# Fitting a nanobody to a Nocardia SAM-like domain

This site mixes aromatic and aliphatic side chains with charged groups and exposed loop backbone. A binder has to cover the greasy parts while leaving the polar ones a partner or access to water. The target is a phage integrase SAM-like domain-containing protein from Nocardia, possibly just one domain of it, and the binder is a nanobody.

Target: MAGLIDRVGIDEALKVVETEQEAEFGTVLLVEWLTKYVNSLTGVQDDGRRKYLAYIRNDIIPFFGERAPLDAVTQDTDAAWIVYLQQDKGNAPKTISDKHAILSAMLRAAVEQRPVPLLPYNPCAGMRLPRHDWA

Starting nanobody: QVQLVESGGGLVQAGGSLRLSCAASRSISNFIRIGWYRQAPGKQRELVADIYNSGTTFYADSVKGRFTIARDNAKNTAYLQMNSLKPEDTAVYYCNAKDPGDGGEELWGQGTQVTVSS

Predicted starting complex, target first:
Amino acid sequence: MAGLIDRVGIDEALKVVETEQEAEFGTVLLVEWLTKYVNSLTGVQDDGRRKYLAYIRNDIIPFFGERAPLDAVTQDTDAAWIVYLQQDKGNAPKTISDKHAILSAMLRAAVEQRPVPLLPYNPCAGMRLPRHDWA
Amino acid sequence: QVQLVESGGGLVQAGGSLRLSCAASRSISNFIRIGWYRQAPGKQRELVADIYNSGTTFYADSVKGRFTIARDNAKNTAYLQMNSLKPEDTAVYYCNAKDPGDGGEELWGQGTQVTVSS
């Protein structure tokens, strides 16, 4: 690390530090973060909280795994999860959109954690979701 | 259909090394996780090491510092380097993976025997 600063500018050294933090972001388990996030929500009624916990238990963790780190969620695995919801779970586009919105919000909160973010960016941001069209 | 084939097991003296390989029948670049479990006679199967698609690794406490897991996406292979082997490492080692392309089902290899003599 010190030798890197000597060979490159401070801006490049900061990029290397961010990359090393990104490589270490996977130490927090996905199930632990998602559950903590849902249980900490203050503007959600009890049945809404139960619904989000059910999404974690029945839709998110079965796909990603109970030991999955936060950074197992990537643009590629998020896209694969959407296919899983559509093809294996038989979810309609609106249901997929609702479940994806919650996962995206939970991961955005991980990015916003301080003093150290739990993720460097939200892999769900800008994801294209299935649409239904009228025939 | 994706298959996992382990190799590299065998008999080794305590303090020795072995390198296990797990070859997949298709690209592993999209696998969420690939890793190794082991089961000794009369014991429950236990996780040894995992590597996730991000490069994040997990090691059981009993092997930390002695074993190293890696994945080589170009060769569709995951490796478990086992150093400083002990008799208590004797077990059948199973490759295991999470492939999102198969609806997220877990995939298991057939297992490879590792025997560490004292």

All structures and binding outcomes here are predictions from modelled interfaces, not measurements. Numbering runs sequentially along each chain, without an antibody scheme. Every swap is in the binder, and each variant is compared with the working design, the best one up to that point.

## CDR1 and the middle of CDR2

Do N30S and I32P affect binding? They seem to: predicted binding weakens. In CDR1, N30 only grazes target D76, but I32 rests against target F63, F64 and T77. The variant has no reliable modelled placement. Proline may disturb the loop and its hydrophobic contact, though neither swap is tested alone. Both are dropped.

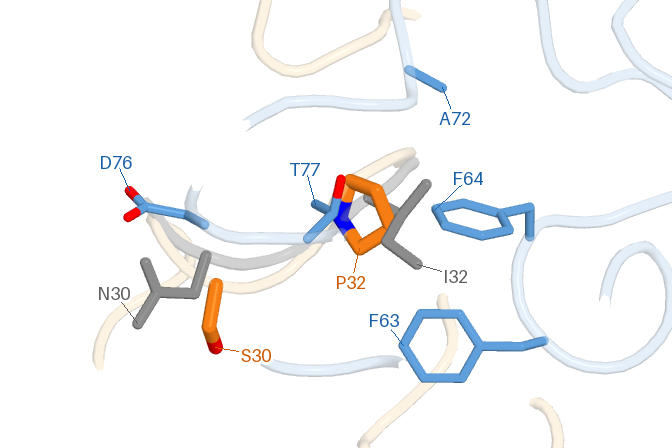
I32P and N30S laid onto the earlier pose near target F63, F64, D76 and T77, with old side chains gray, new ones orange and target residues blue. These views use one predicted model apiece and draw its polar contacts as dashes; the text counts only contacts that most of the models share.

Do Y52F and S54M compromise binding? They don't; they are predicted to strengthen it. F52 keeps the ring against the target's R67–A68–P69 loop, giving up tyrosine's hydrogen bond to the A68 backbone. M54 loses serine's hydrogen bond to target D71 but lies along both D71 and T74, and binder N53 settles against target A72. Added nonpolar contact plausibly outweighs the lost bonds. Both CDR2 swaps enter the working design.

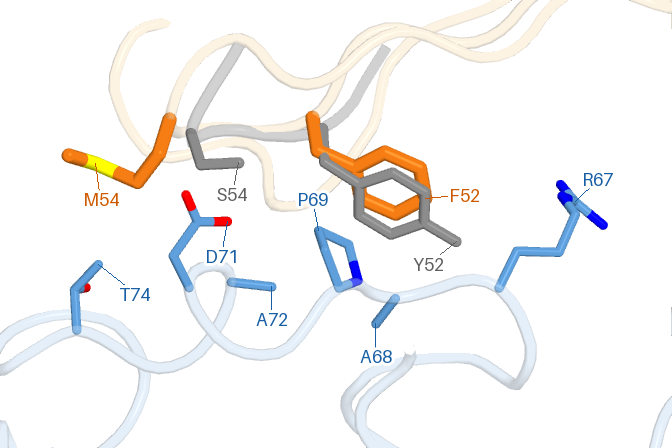
Y52F and S54M beside target R67, A68, P69, D71 and T74.

Is binding better after F52V, or not? It is predicted to be far worse, and the model cannot place the binder with confidence. Valine is hydrophobic too, but probably too short to span target R67, A68 and P69 as the ring does. F52 stays.

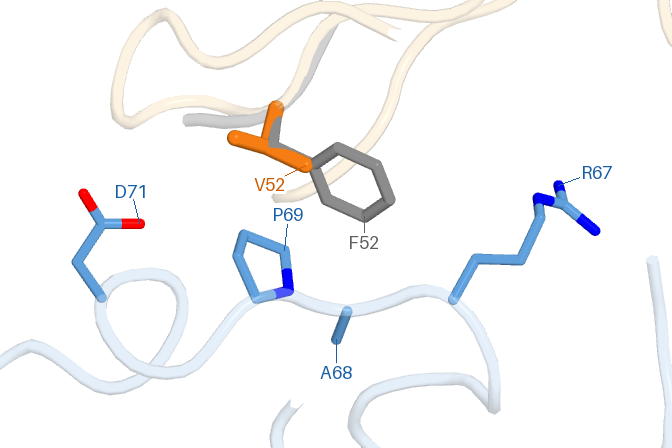
F52V laid onto the earlier pose near target R67, A68 and P69.

## CDR3 and the ends of CDR2

Is the variant with T56Q and P100M predicted to improve on the working design? No, it is a step backward. In CDR2, Q56 still meets target P69 and lies against G26, but lacks threonine's hydrogen bond to the G26 backbone. In CDR3, P100 sits on target F63 and A80, whereas M100 leaves F63 for D76, T77 and A80. Binder I32 also loses target F64. Poorer coverage of the phenylalanines may be the cost, and neither swap is kept.

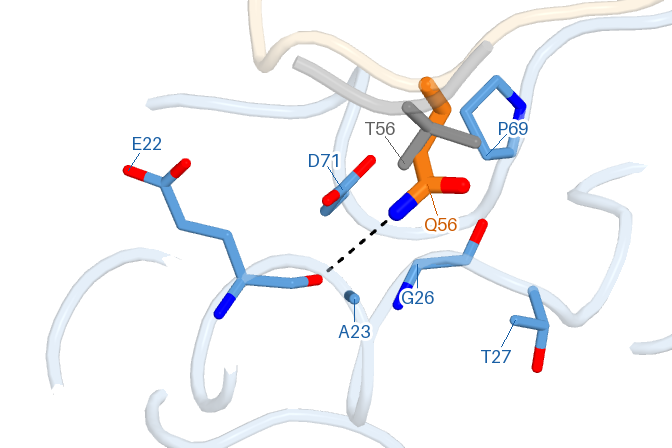
T56Q among target G26, T27, P69 and D71.

Do K98Y and G103W, both in CDR3, affect binding? They seem to: predicted binding falls sharply, with no dependable docking. K98 lays its chain along target F63 and F64 and hydrogen-bonds to the P62 backbone, a combination a rigid tyrosine may not manage. G103 only brushes target Y84 and D88, and tryptophan could crowd them. Either swap might be responsible, and both are discarded.

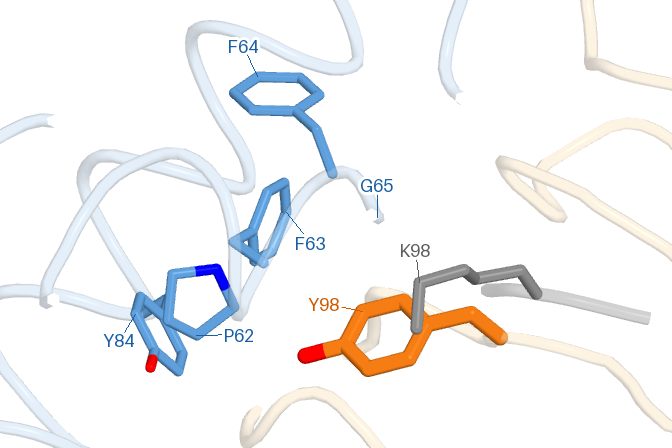
K98Y near target P62, F63 and F64.

Do D50G and G103H compromise binding? Yes, severely in the prediction, which finds no convincing arrangement. Glycine removes the salt bridge from CDR2's D50 to target R67, leaving that arginine near the binder's positively charged R33. Histidine again adds bulk at 103, so the salt bridge cannot be singled out. The working design is unchanged.

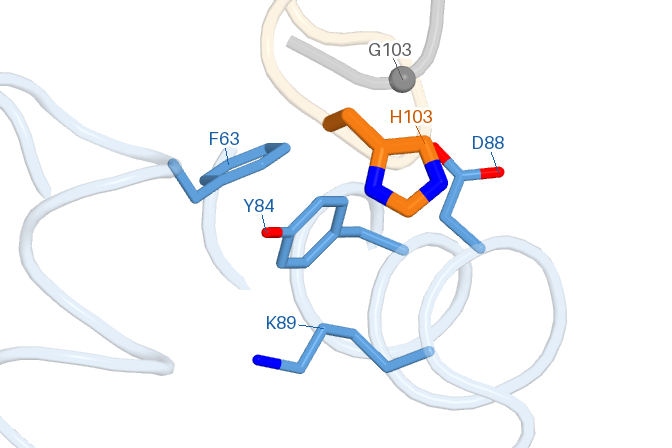
G103H laid onto the earlier pose near target Y84 and D88.

Is binding better after G104A, or not? Better, yes, according to the model. This CDR3 glycine hardly reaches target F63, while alanine nestles against P62 and Y84 as the binder repositions. A methyl group suits those two rings, and may also steady the loop. A104 is carried forward.

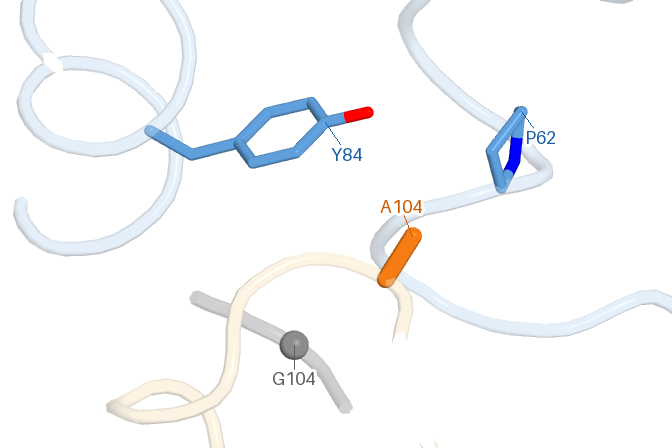
G104A beside target P62 and Y84, with the old binder laid onto the new pose.

## The target's R67–P69 loop and the nearby rings

Is the variant with F52W and A104V predicted to be an improvement? Yes, it is. W52 retains target R67, A68 and P69 and extends to A72, while V104 stays against target P62 and Y84. Binder I32 loses target F63, yet the larger nonpolar side chains appear to compensate, in unknown shares. Both join the working design.

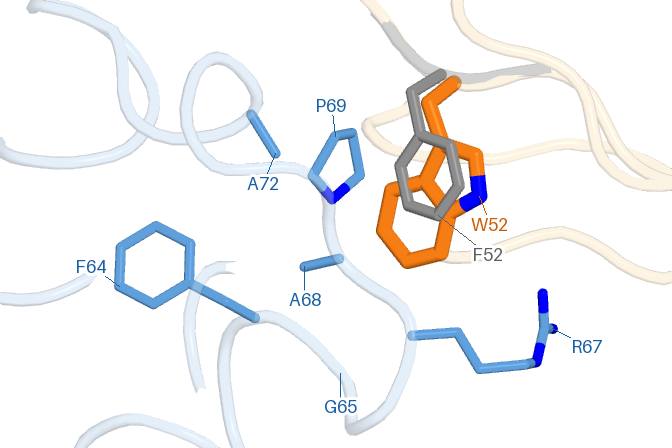
F52W against target R67, A68, P69 and A72.

Do W52A and V104L affect binding? They seem to: predicted binding weakens greatly, and no trustworthy complex emerges. Alanine strips away the ring covering the target loop and A72, echoing F52V. That could account for the result, so leucine's fit against target P62 and Y84 remains unknown. Neither is adopted.

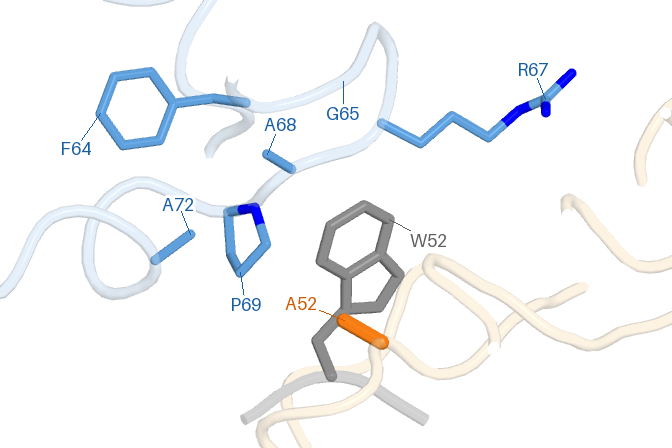
W52A near target R67, A68, P69 and A72.

Do W52Y and M54S compromise binding? Yes, the predicted loss is large. These starting residues restore hydrogen bonds to the target's A68 backbone and to D71, but position 52 no longer reaches target A72, position 54 leaves T74, and the binder sits differently. Broad contact again seems worth more here than these bonds. W52 and M54 stay.

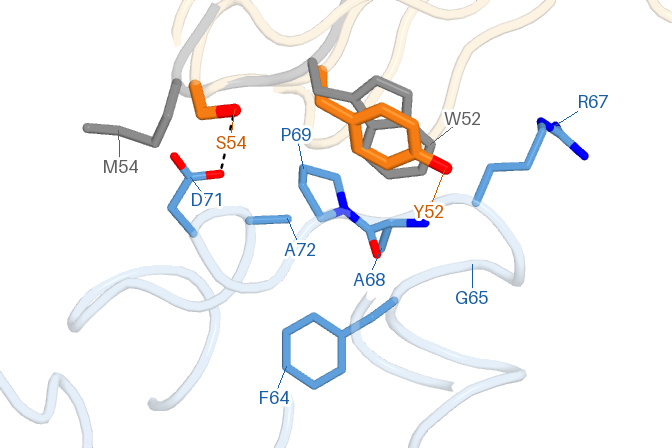
W52Y and M54S beside target R67, A68, P69, D71 and A72.

Is binding better after G55H and P100F, or not? It is computed to be far worse, without a credible binding position. G55 in CDR2 has no consistent target contact, but glycine may permit a turn that histidine strains. Phenylalanine replaces the compact P100 on target F63 and A80 and may not fit there. The causes cannot be separated, and both swaps are dropped.

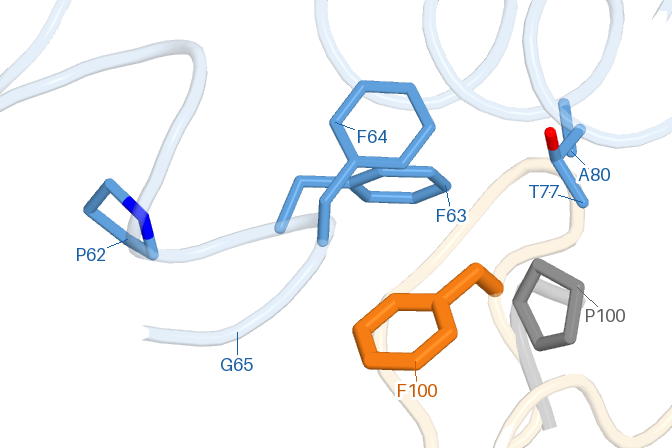
P100F laid onto the earlier pose near target F63 and A80.

Is the variant with W52Y and K98R predicted to be an improvement? No, it is a large step backward. Y52 again trades contact with target A72 for a hydrogen bond to the A68 backbone. R98 bonds to the backbone of target P62 as well as F63, but loses lysine's nonpolar contact with F63 and F64. Binder I32 moves from target F64 to F63, P100 leaves target A80, and F58 gains target R67. The extra hydrogen bonds apparently fail to repay the lost packing, so neither swap is kept.

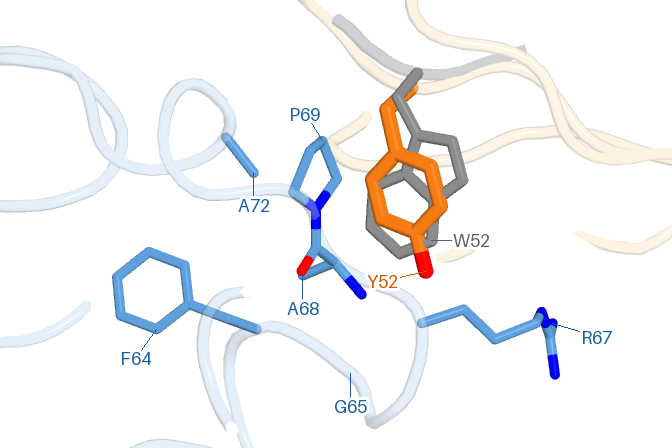
W52Y beside target R67, A68, P69 and A72.

## The outer flank of CDR2

Do T57S and F58I affect binding? They seem to: predicted binding weakens. T57 both touches and hydrogen-bonds to target Q21, whereas serine holds no lasting contact. Position 58 only skims target R67 with either side chain. The binder shifts, its Y37 gaining a hydrogen bond to target R67 and its K98 losing target F64. Threonine's methyl may help hold Q21, though F58I could also matter. Both are discarded.

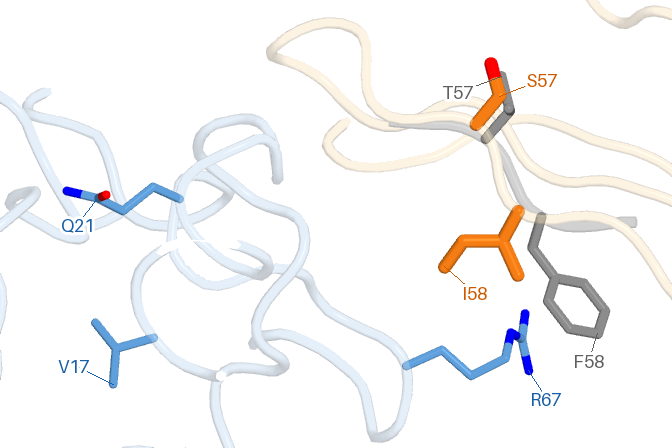
F58I and T57S near target V17, Q21 and R67.

Does T56M compromise binding? Yes, it is predicted to do so badly, leaving the binder's placement uncertain. T56 rests on target P69. With glutamine also appearing in a weaker variant, this spot seems to favor a short, branched side chain over a long, flexible one. T56 stays.

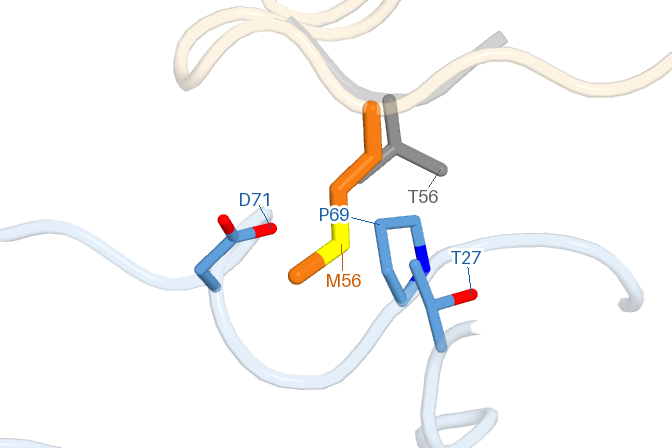
T56M near target T27, P69 and D71.

Is binding better after F58V and P100F, or not? The prediction is far worse. V58, like F58, makes only glancing contact with target R67, so its contacts explain little. F100 abandons target F63 for D76, T77 and A80, as methionine did, and binder K98 stops lying against target F63 and F64. Uncovering those rings is a plausible cause, although P100F is never tested alone. Neither swap is kept.

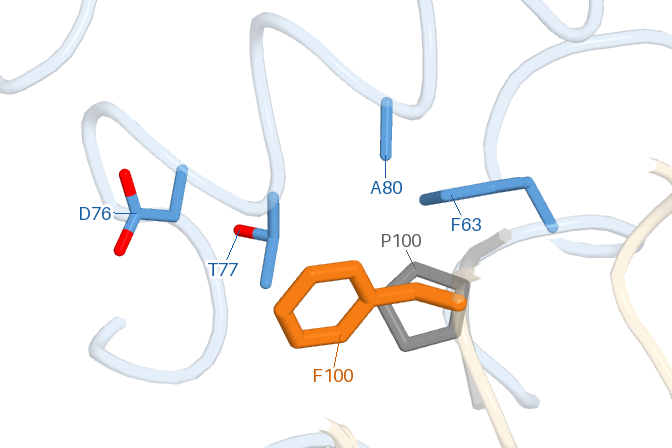
P100F among target F63, D76, T77 and A80.

## What this target wants

The best design carries Y52W, S54M and G104V. It has a confidently modelled interface and is predicted to bind far better than the start.

Final nanobody: QVQLVESGGGLVQAGGSLRLSCAASRSISNFIRIGWYRQAPGKQRELVADIWNMGTTFYADSVKGRFTIARDNAKNTAYLQMNSLKPEDTAVYYCNAKDPGDGVEELWGQGTQVTVSS

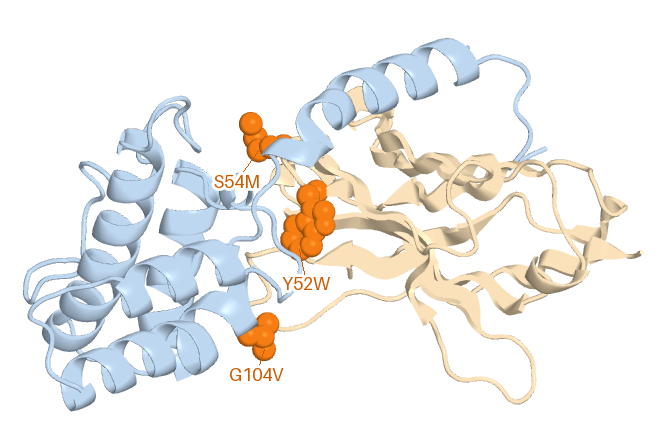
The final complex, with the target pale blue, the binder pale orange and side chains that differ from the start as orange spheres.

In CDR2, the predictions favor a large aromatic at 52, with tryptophan covering target R67, A68, P69 and A72, and methionine at 54 along target D71 and T74. They favor keeping threonine at 56 against target P69 and at 57 against target Q21. Binder D50 supplies the countercharge to target R67, and N53 bonds to the target's A72 backbone.

Around target F63 and F64, the favored designs retain the binder's hydrophobic I32, the long chain of K98 and the compact P100. A small nonpolar residue at 104, alanine or valine, suits target P62 and Y84. Framework contacts with target I10 and L14 complete the modelled interface but remain untested.

The predictions argue most directly against a small side chain at 52 and methionine at 56. On evidence from paired swaps, they also discourage bulk at 55, 100 and 103, proline at 32, replacing D50 or K98, and giving up nonpolar coverage for an extra hydrogen bond.